Side-chain edits in a minibinder against enamine/imine deaminase

The target is enamine/imine deaminase from Cupriavidus taiwanensis.

Target sequence: MRGDIAVQTRNVLDAITVSLVEHGVARDSVIRATVWLSVIKLMTAFNEGYRTYFADHLPVRSTVEAKLSQDVDVEIEVTAWAPGVSNS

Starting binder sequence: GRVVDFDEYLKKAKSFNLLPALADAIVALLRQGVPDEEIARKFKEAVKKNLPYFKDLSSRSKRAFRELLRAFSKILGKDGEFVDDFMKWLYSQ

Predicted starting complex, target first:
């Protein structure tokens, strides 16, 4: 399971990376993240990938334990701010 | 100022972060106005220098990697063959 969470975390963050590029922004523009974990004991292994991904620019985060789809242990949503443009 | 170097971004990334570091470098190069052809060449060179990771990434996160390549091809003005050609090239390495 922990090996699966590291892989799943990478996969979700890679999908987020694609979405950021499609909007012309980089990881350092992420201001907020919401994380769902299937079981809270996965937190330590999840955090290793998450903190590595955001490095020195950690967004504000909320993490919630929740039952997810079959074989899914993590979901992540982010909010990013494009330079020079407000959300509205 | 200095032109952003893919190798500098990728050297700072652990293997977990190679795809995101590549994306960051492309965004930075676009912001600096580097010509599209040069960005594409640098991208391919950076992947070649890190082949084991990118082969592993393409097998484990194939959809995300292909989607990233598609996003890059649109930004760089490449046609739809860019993604398939890049994957064929990567596999042949």
């Amino acid at each position: 399971m922990r090996g699966d969470i590291a892989v799943q975390t990478r996969n979700v963050l890679d999908a987020i990376t694609v979405s950021l590029v499609e909007h012309g922004v980089a990881r350092d523009s992420v201001i907020r993240a919401t994380v769902w974990l299937s079981v809270i004991k996965l937190m330590t292994a999840f955090n290793e990938g998450y903190r590595t991904y955001f490095a020195d620019h950690l967004p504000v985060r909320s993490t919630v334990e929740a039952k997810l789809s079959q074989d899914v242990d993590v979901e992540i949503e982010v909010t990013a701010w494009a330079p020079g443009v407000s959300n509205s | 100022g200095r032109v952003v170097d893919f190798d500098e971004y990728l050297k700072k990334a652990k293997s977990f972060n190679l795809l995101p570091a590549l994306a960051d470098a492309i965004v930075a190069l676009l912001r600096q106005g580097v010509p599209d052809e040069e960005i594409a060449r640098k991208f391919k060179e950076a992947v070649k220098k890190n082949l084991p990771y990118f082969k592993d990434l393409s097998s484990r996160s194939k959809r995300a990697f292909r989607e990233l390549l598609r996003a890059f091809s649109k930004i760089l003005g490449k046609d739809g063959e860019f993604v398939d050609d890049f994957m064929k090239w990567l596999y042949s390495q």

Every structure and outcome here comes from a computational prediction, with no laboratory measurement behind it.

The first trial makes the edit N17->W in the binder's first helix. Predicted binding is on par with that of the starting design. The asparagine hydrogen-bonds to the backbone of target T52, while the tryptophan keeps a hydrogen bond to that residue and spreads over target R10, L13 and Y53. Binder F16, however, loses target L13, G49 and T52, so one ring may simply be taking surface from another. The starting design remains the incumbent, the best so far.

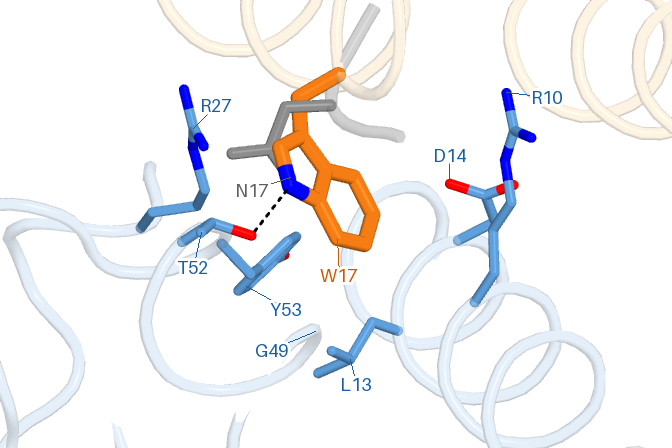
N17->W near target R10, L13, T52 and Y53, with the old side chain in gray, the new one in orange and target residues in blue. Only one of the repeated predictions is pictured each time, with dashes for its possible hydrogen bonds; a bond that most other predictions lack is treated as absent in the text.

The second trial combines F16->V and F72->E. Taken together, they appear to disfavor predicted binding strongly, and no reliable pose emerges. Valine is probably too short to cover target R10, L13, G49 and T52 as F16 does. Binder F72 has no steady target contact, but a charge there could disturb the fold, so either edit may be responsible. Both are dropped.

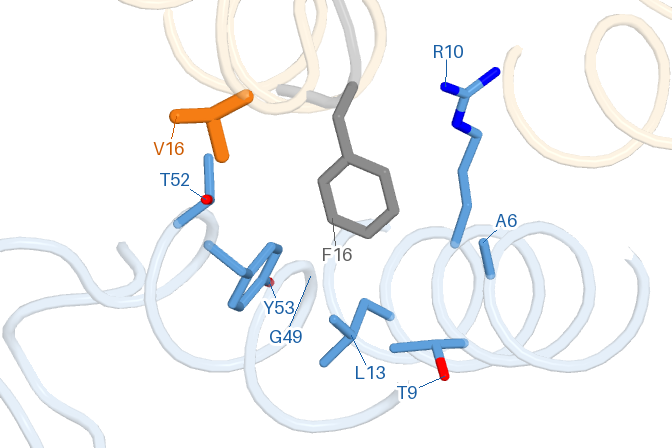
F16->V, laid onto the incumbent's pose, near target R10, L13, G49 and T52.

The third trial pairs R60->T with F72->I, both in the third helix. Under these edits, the modelled interface becomes stronger. The long arginine only grazes target V7 and N11, whereas the compact threonine rests against N11. Position 72 stays nonpolar and without steady contact. Elsewhere, binder D24 gains target A26 and binder V27 gains target V21, while F16 loses target L13. Neither edit can be credited alone, and the pair enters the incumbent.

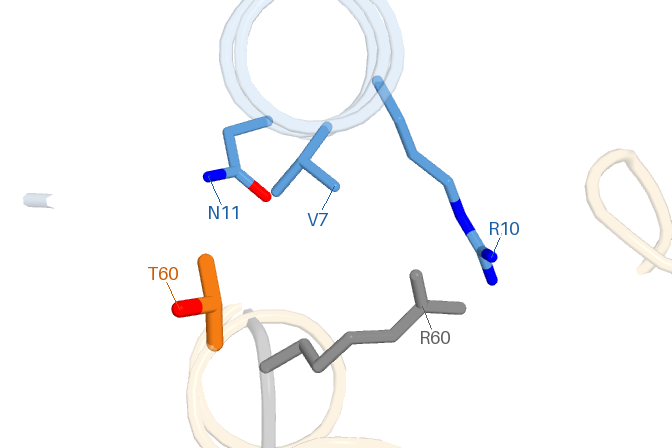
R60->T beside target V7, R10 and N11.

The fourth trial makes N17->H and D24->L. Predicted binding is far worse than the incumbent's, and the binder cannot be placed with confidence. Binder D24 forms a salt bridge with target R27 and a hydrogen bond to its backbone, and a leucine side chain can do neither. That is a plausible cause, though histidine may also upset the bond to target T52. Neither edit is kept.

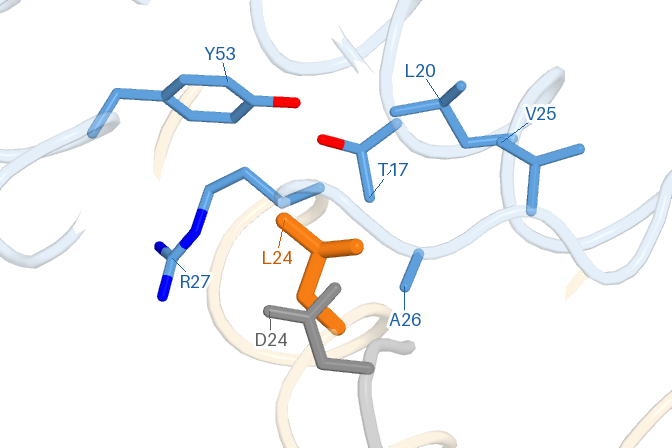
D24->L near target V25, A26, R27 and Y53.

The fifth trial tries F16->A with D24->T. The pair appears highly unfavorable to computed binding and yields no dependable pose. Alanine removes the ring lying against target T52, and threonine, though polar, has no charge to offer target R27. With two contacts altered at once, the loss cannot be apportioned. The incumbent stands.

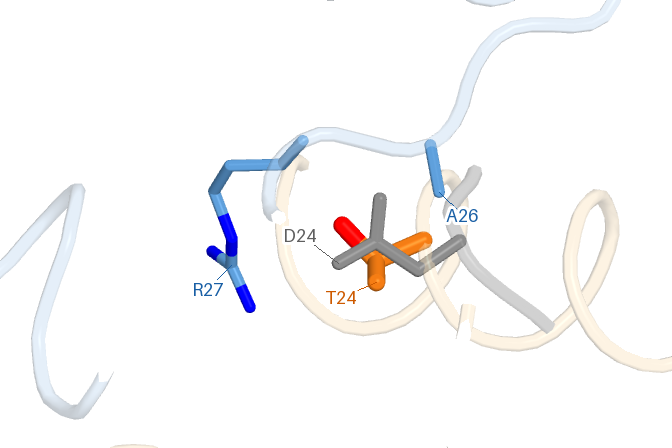
D24->T beside target A26 and R27.

The sixth trial introduces P20->A and S61->R. With them, the interface is predicted to strengthen. Alanine touches target R27 and Y53 just as proline does, and generally suits a helix better. Serine scarcely reaches target R10 and D14, but arginine lies along R10 and forms a salt bridge with D14. These changes may outweigh the like charge of R10 and the lost contact between binder V27 and target V21. Both edits are carried forward.

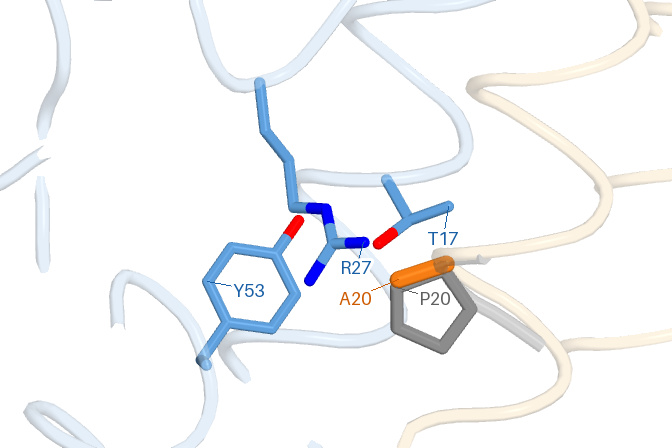
P20->A near target T17, R27 and Y53.

The seventh trial joins N17->D to L68->V. Expected binding matches the incumbent's. Aspartate trades the hydrogen bond to target T52 for a salt bridge with target R10, at the price of lying near the negative target D14. The shorter residue at 68 contacts target V18 in place of V21, and binder F16 loses target R10 and G49. Gains and losses seem to cancel, and the edits are set aside.

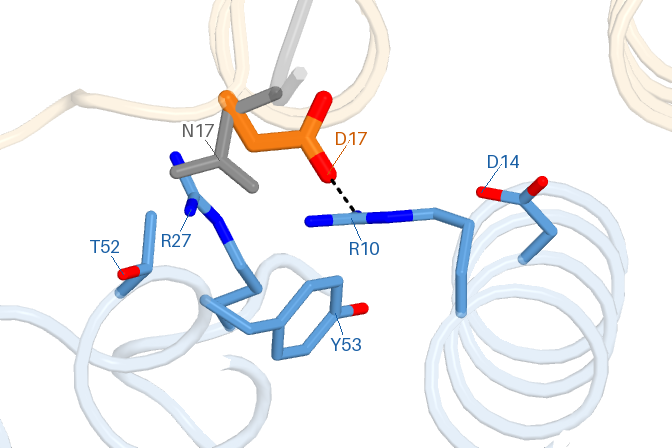
N17->D among target R10, D14 and T52.

The eighth trial is A64->N. Taken on its own, it appears to disfavor predicted binding sharply, leaving no credible pose. The alanine sits against target D14, the partner of binder R61. A larger polar group might crowd this spot, but without a pose that remains conjecture. Alanine stays.

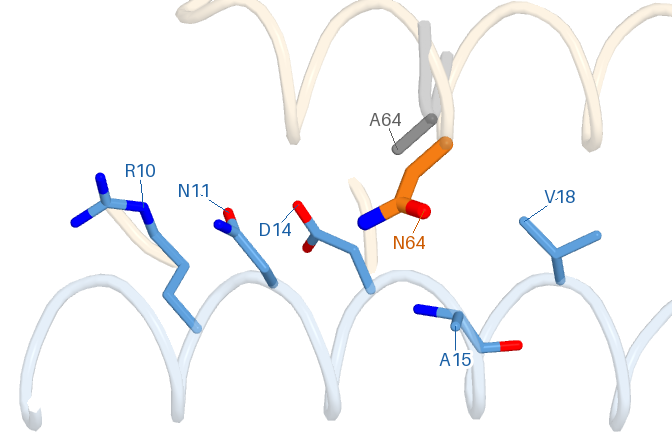
A64->N, laid onto the incumbent's pose, near target N11, D14 and V18.

The ninth trial is K12->R. Under this edit, the modelled interface becomes neither stronger nor weaker. The positive charge is preserved and neither side chain steadily touches the target, so there is little to gain or lose. The incumbent is unchanged.

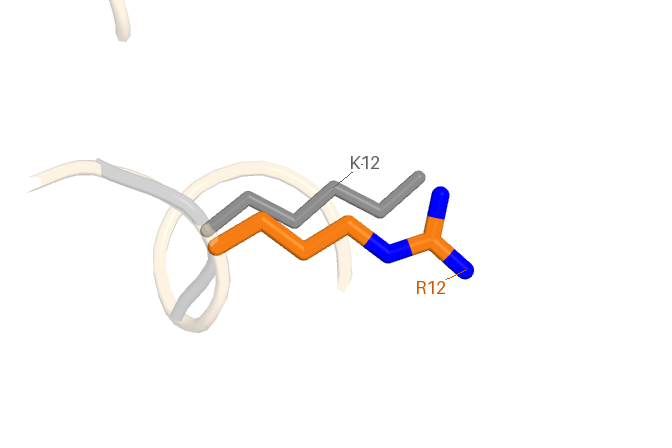
K12->R, with no target residue close enough to be drawn.

The tenth trial combines L68->A and I72->K. Predicted binding falls far below the incumbent's, with no trustworthy placement of the binder. Binder L68 packs against target V21, which I72 brushes. Shrinking one and charging the other probably deprives that valine of nonpolar cover, and may also loosen the binder's own packing. Both are discarded.

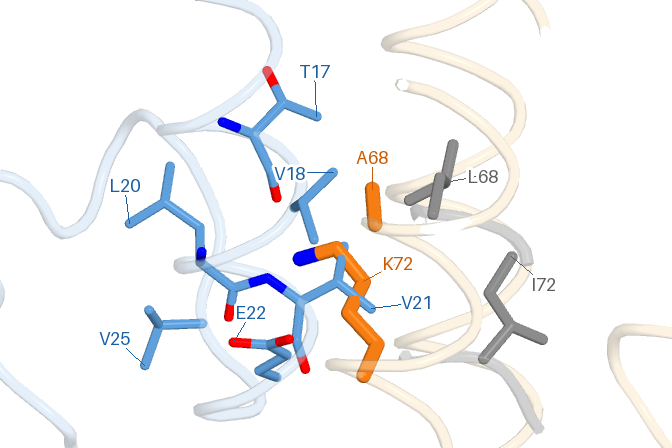
L68->A and I72->K, laid onto the incumbent's pose, near target V18, V21 and E22.

The eleventh trial pairs V27->N with R70->Y. Together they appear to undermine computed binding severely, and the pose becomes uncertain. Binder V27 lies against the target loop of G24, V25 and A26, a largely nonpolar surface that would poorly repay an amide for shedding water. Binder R70 has no steady contact, which makes position 27 the likelier cause without proving it. Neither is retained.

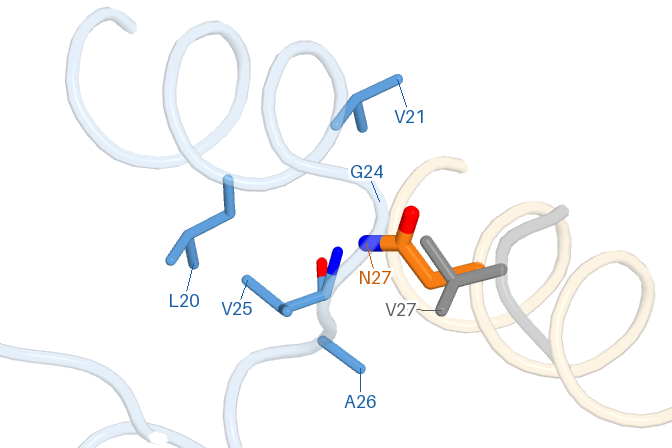
V27->N, laid onto the incumbent's pose, near target V21, G24, V25 and A26.

The twelfth trial makes A21->D and L30->K. The interface is expected to become stronger. Binder A21 hardly reaches target R27, but aspartate forms a salt bridge with it, giving that arginine a second acidic partner alongside binder D24. Position 30 has no steady contact before or after. The new bridge is the visible explanation, although it is not tested alone, and both edits join the incumbent.

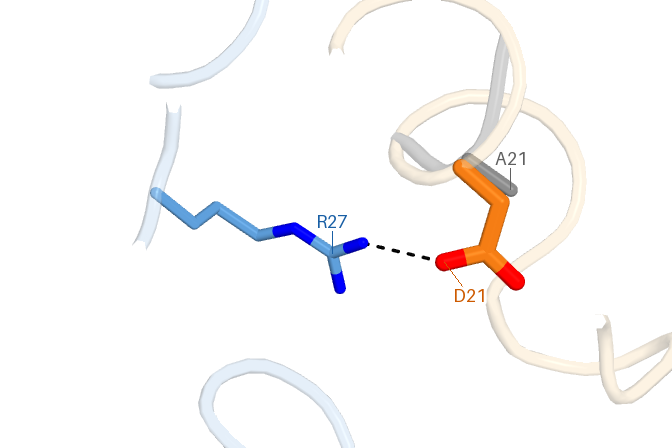
A21->D beside target R27.

The thirteenth trial tries D24->Y with E67->D. Modelled binding is much worse than the incumbent's. Tyrosine touches target T17, L20, V21, A26 and R27 and hydrogen-bonds to Y53, but gives up the salt bridge and backbone bond to R27. Binder A20 also loses that arginine, while position 67 keeps its contact with target V18. Broader contact apparently cannot replace the aspartate's pairing, a reading consistent with the leucine and threonine variants, though each has a companion edit. The pair is rejected.

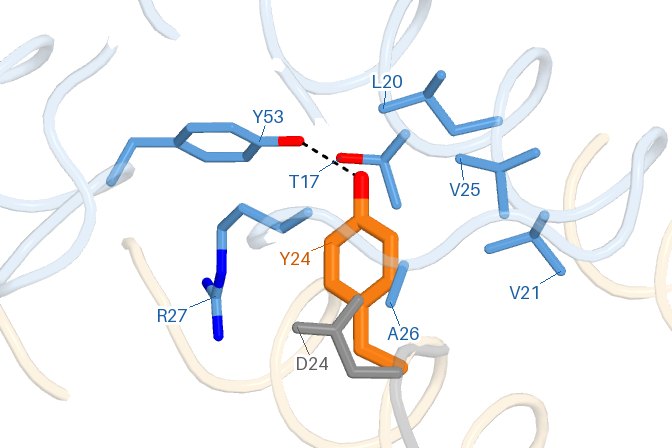
D24->Y among target T17, L20, V21, R27 and Y53.

The fourteenth trial is V27->I. By itself, it appears neutral for predicted binding. Isoleucine keeps the contacts with target G24 and V25 and adds A26. The loop seems to accept either branched nonpolar residue without rewarding the extra carbon, and valine stays.

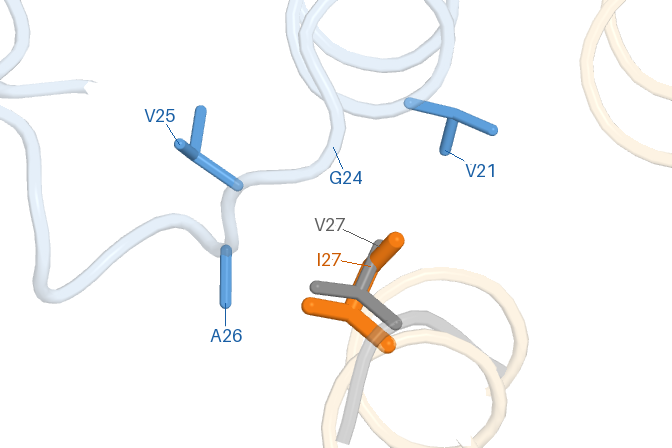
V27->I against target G24, V25 and A26.

The fifteenth trial is A23->G. Under this edit, the computed interface grows stronger. Alanine lightly touches target T17 and V21, glycine only V21, and binder L19 gains contact with target D14. Removing the methyl group may let the helix settle more closely, although glycine usually costs helix stability and these contacts only partly explain the gain. The edit is kept.

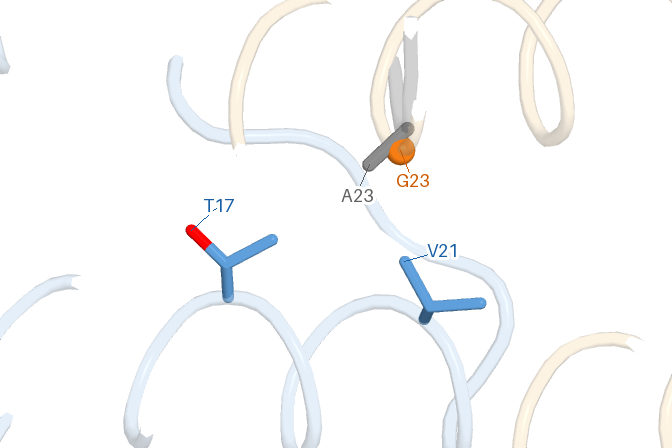
A23->G near target T17 and V21.

The sixteenth trial combines A13->V and L68->K. Predicted binding is far poorer than the incumbent's, and no convincing pose is found. Lysine puts a charge where leucine meets target V21. Of the replacements at 68, only valine, also branched and nonpolar, occurs in a tolerated variant. Added bulk at binder position 13, which skims target T52, could contribute too. Both edits are dropped.

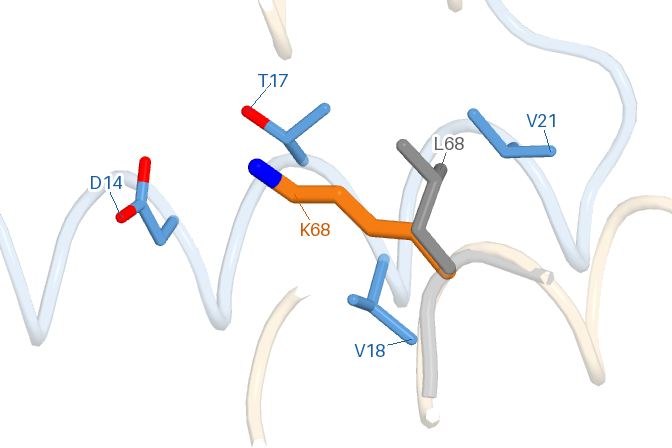
L68->K near target T17, V18 and V21.

The seventeenth trial makes A20->Q and R31->M. As a pair, they appear to weaken predicted binding greatly. Alanine fits against target R27 and Y53, while glutamine reaches across to hydrogen-bond with target D14 and the backbone of R10. The pose shifts, and binder F16 loses target L13, G49 and T52. Position 31 touches the target only faintly either way, so the likelier cause is too long a side chain at 20. The incumbent stands.

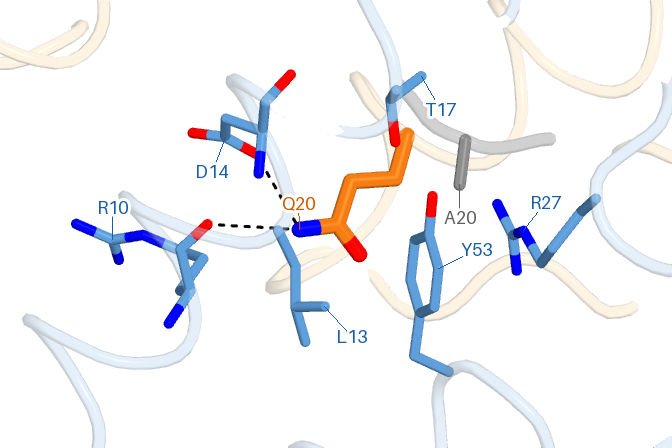
A20->Q among target R10, L13, D14, R27 and Y53.

The eighteenth trial pairs A64->N with S92->N. The modelled interface becomes neither stronger nor weaker. Alanine now only grazes target D14 and V18, and asparagine packs against D14 and hydrogen-bonds to the backbone of target N11. Position 92 has no steady target contact. Since A64->N is very costly in the eighth trial, its effect evidently depends on the surrounding sequence, and the contacts do not show which difference matters. Neither edit is adopted.

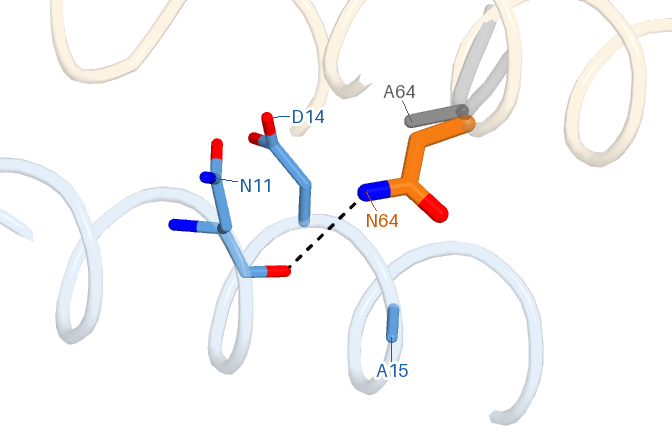
A64->N beside target N11, D14 and A15.

The best design overall is that of the fifteenth trial, carrying P20->A, A21->D, A23->G, L30->K, R60->T, S61->R and F72->I. Its interface is confidently modelled, and its predicted binding is far better than that of the starting design.

Final binder sequence: GRVVDFDEYLKKAKSFNLLADLGDAIVALKRQGVPDEEIARKFKEAVKKNLPYFKDLSSTRKRAFRELLRAISKILGKDGEFVDDFMKWLYSQ

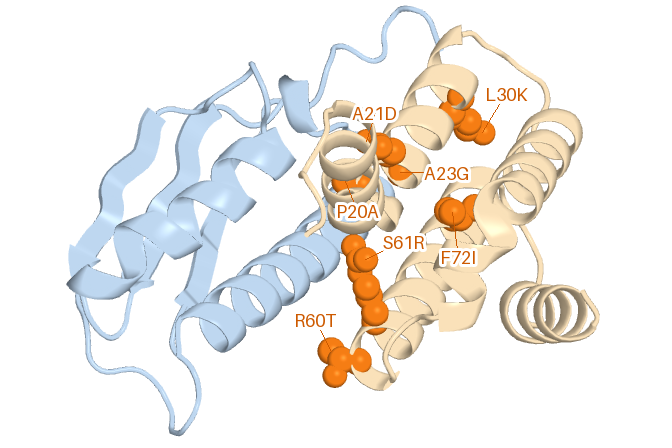
The final complex, with the target in pale blue, the binder in pale orange and side chains that differ from the start as orange spheres.

For this target, the predictions favor a binder that pairs the exposed charges and covers the nonpolar patches beside them. Target R27 is best met by aspartates at binder positions 21 and 24, and target D14 by arginine at 61, with a compact threonine at 60 against target N11. The favored cover is phenylalanine at 16 over target L13, G49 and T52, valine or isoleucine at 27 on the target's G24 to A26 loop, and leucine or possibly valine at 68 near target V18 and V21. Small residues suit binder positions 20 and 23, while 17 accepts varied chemistry.

The predictions argue against shrinking binder F16, removing the charge at 24, lengthening 20, or putting polar or charged groups at 27, 68 and 72, though these cautions rest on paired edits. Asparagine at 64 is a risk that depends on context, and added contacts bring no predicted benefit where they displace those of F16 or D24.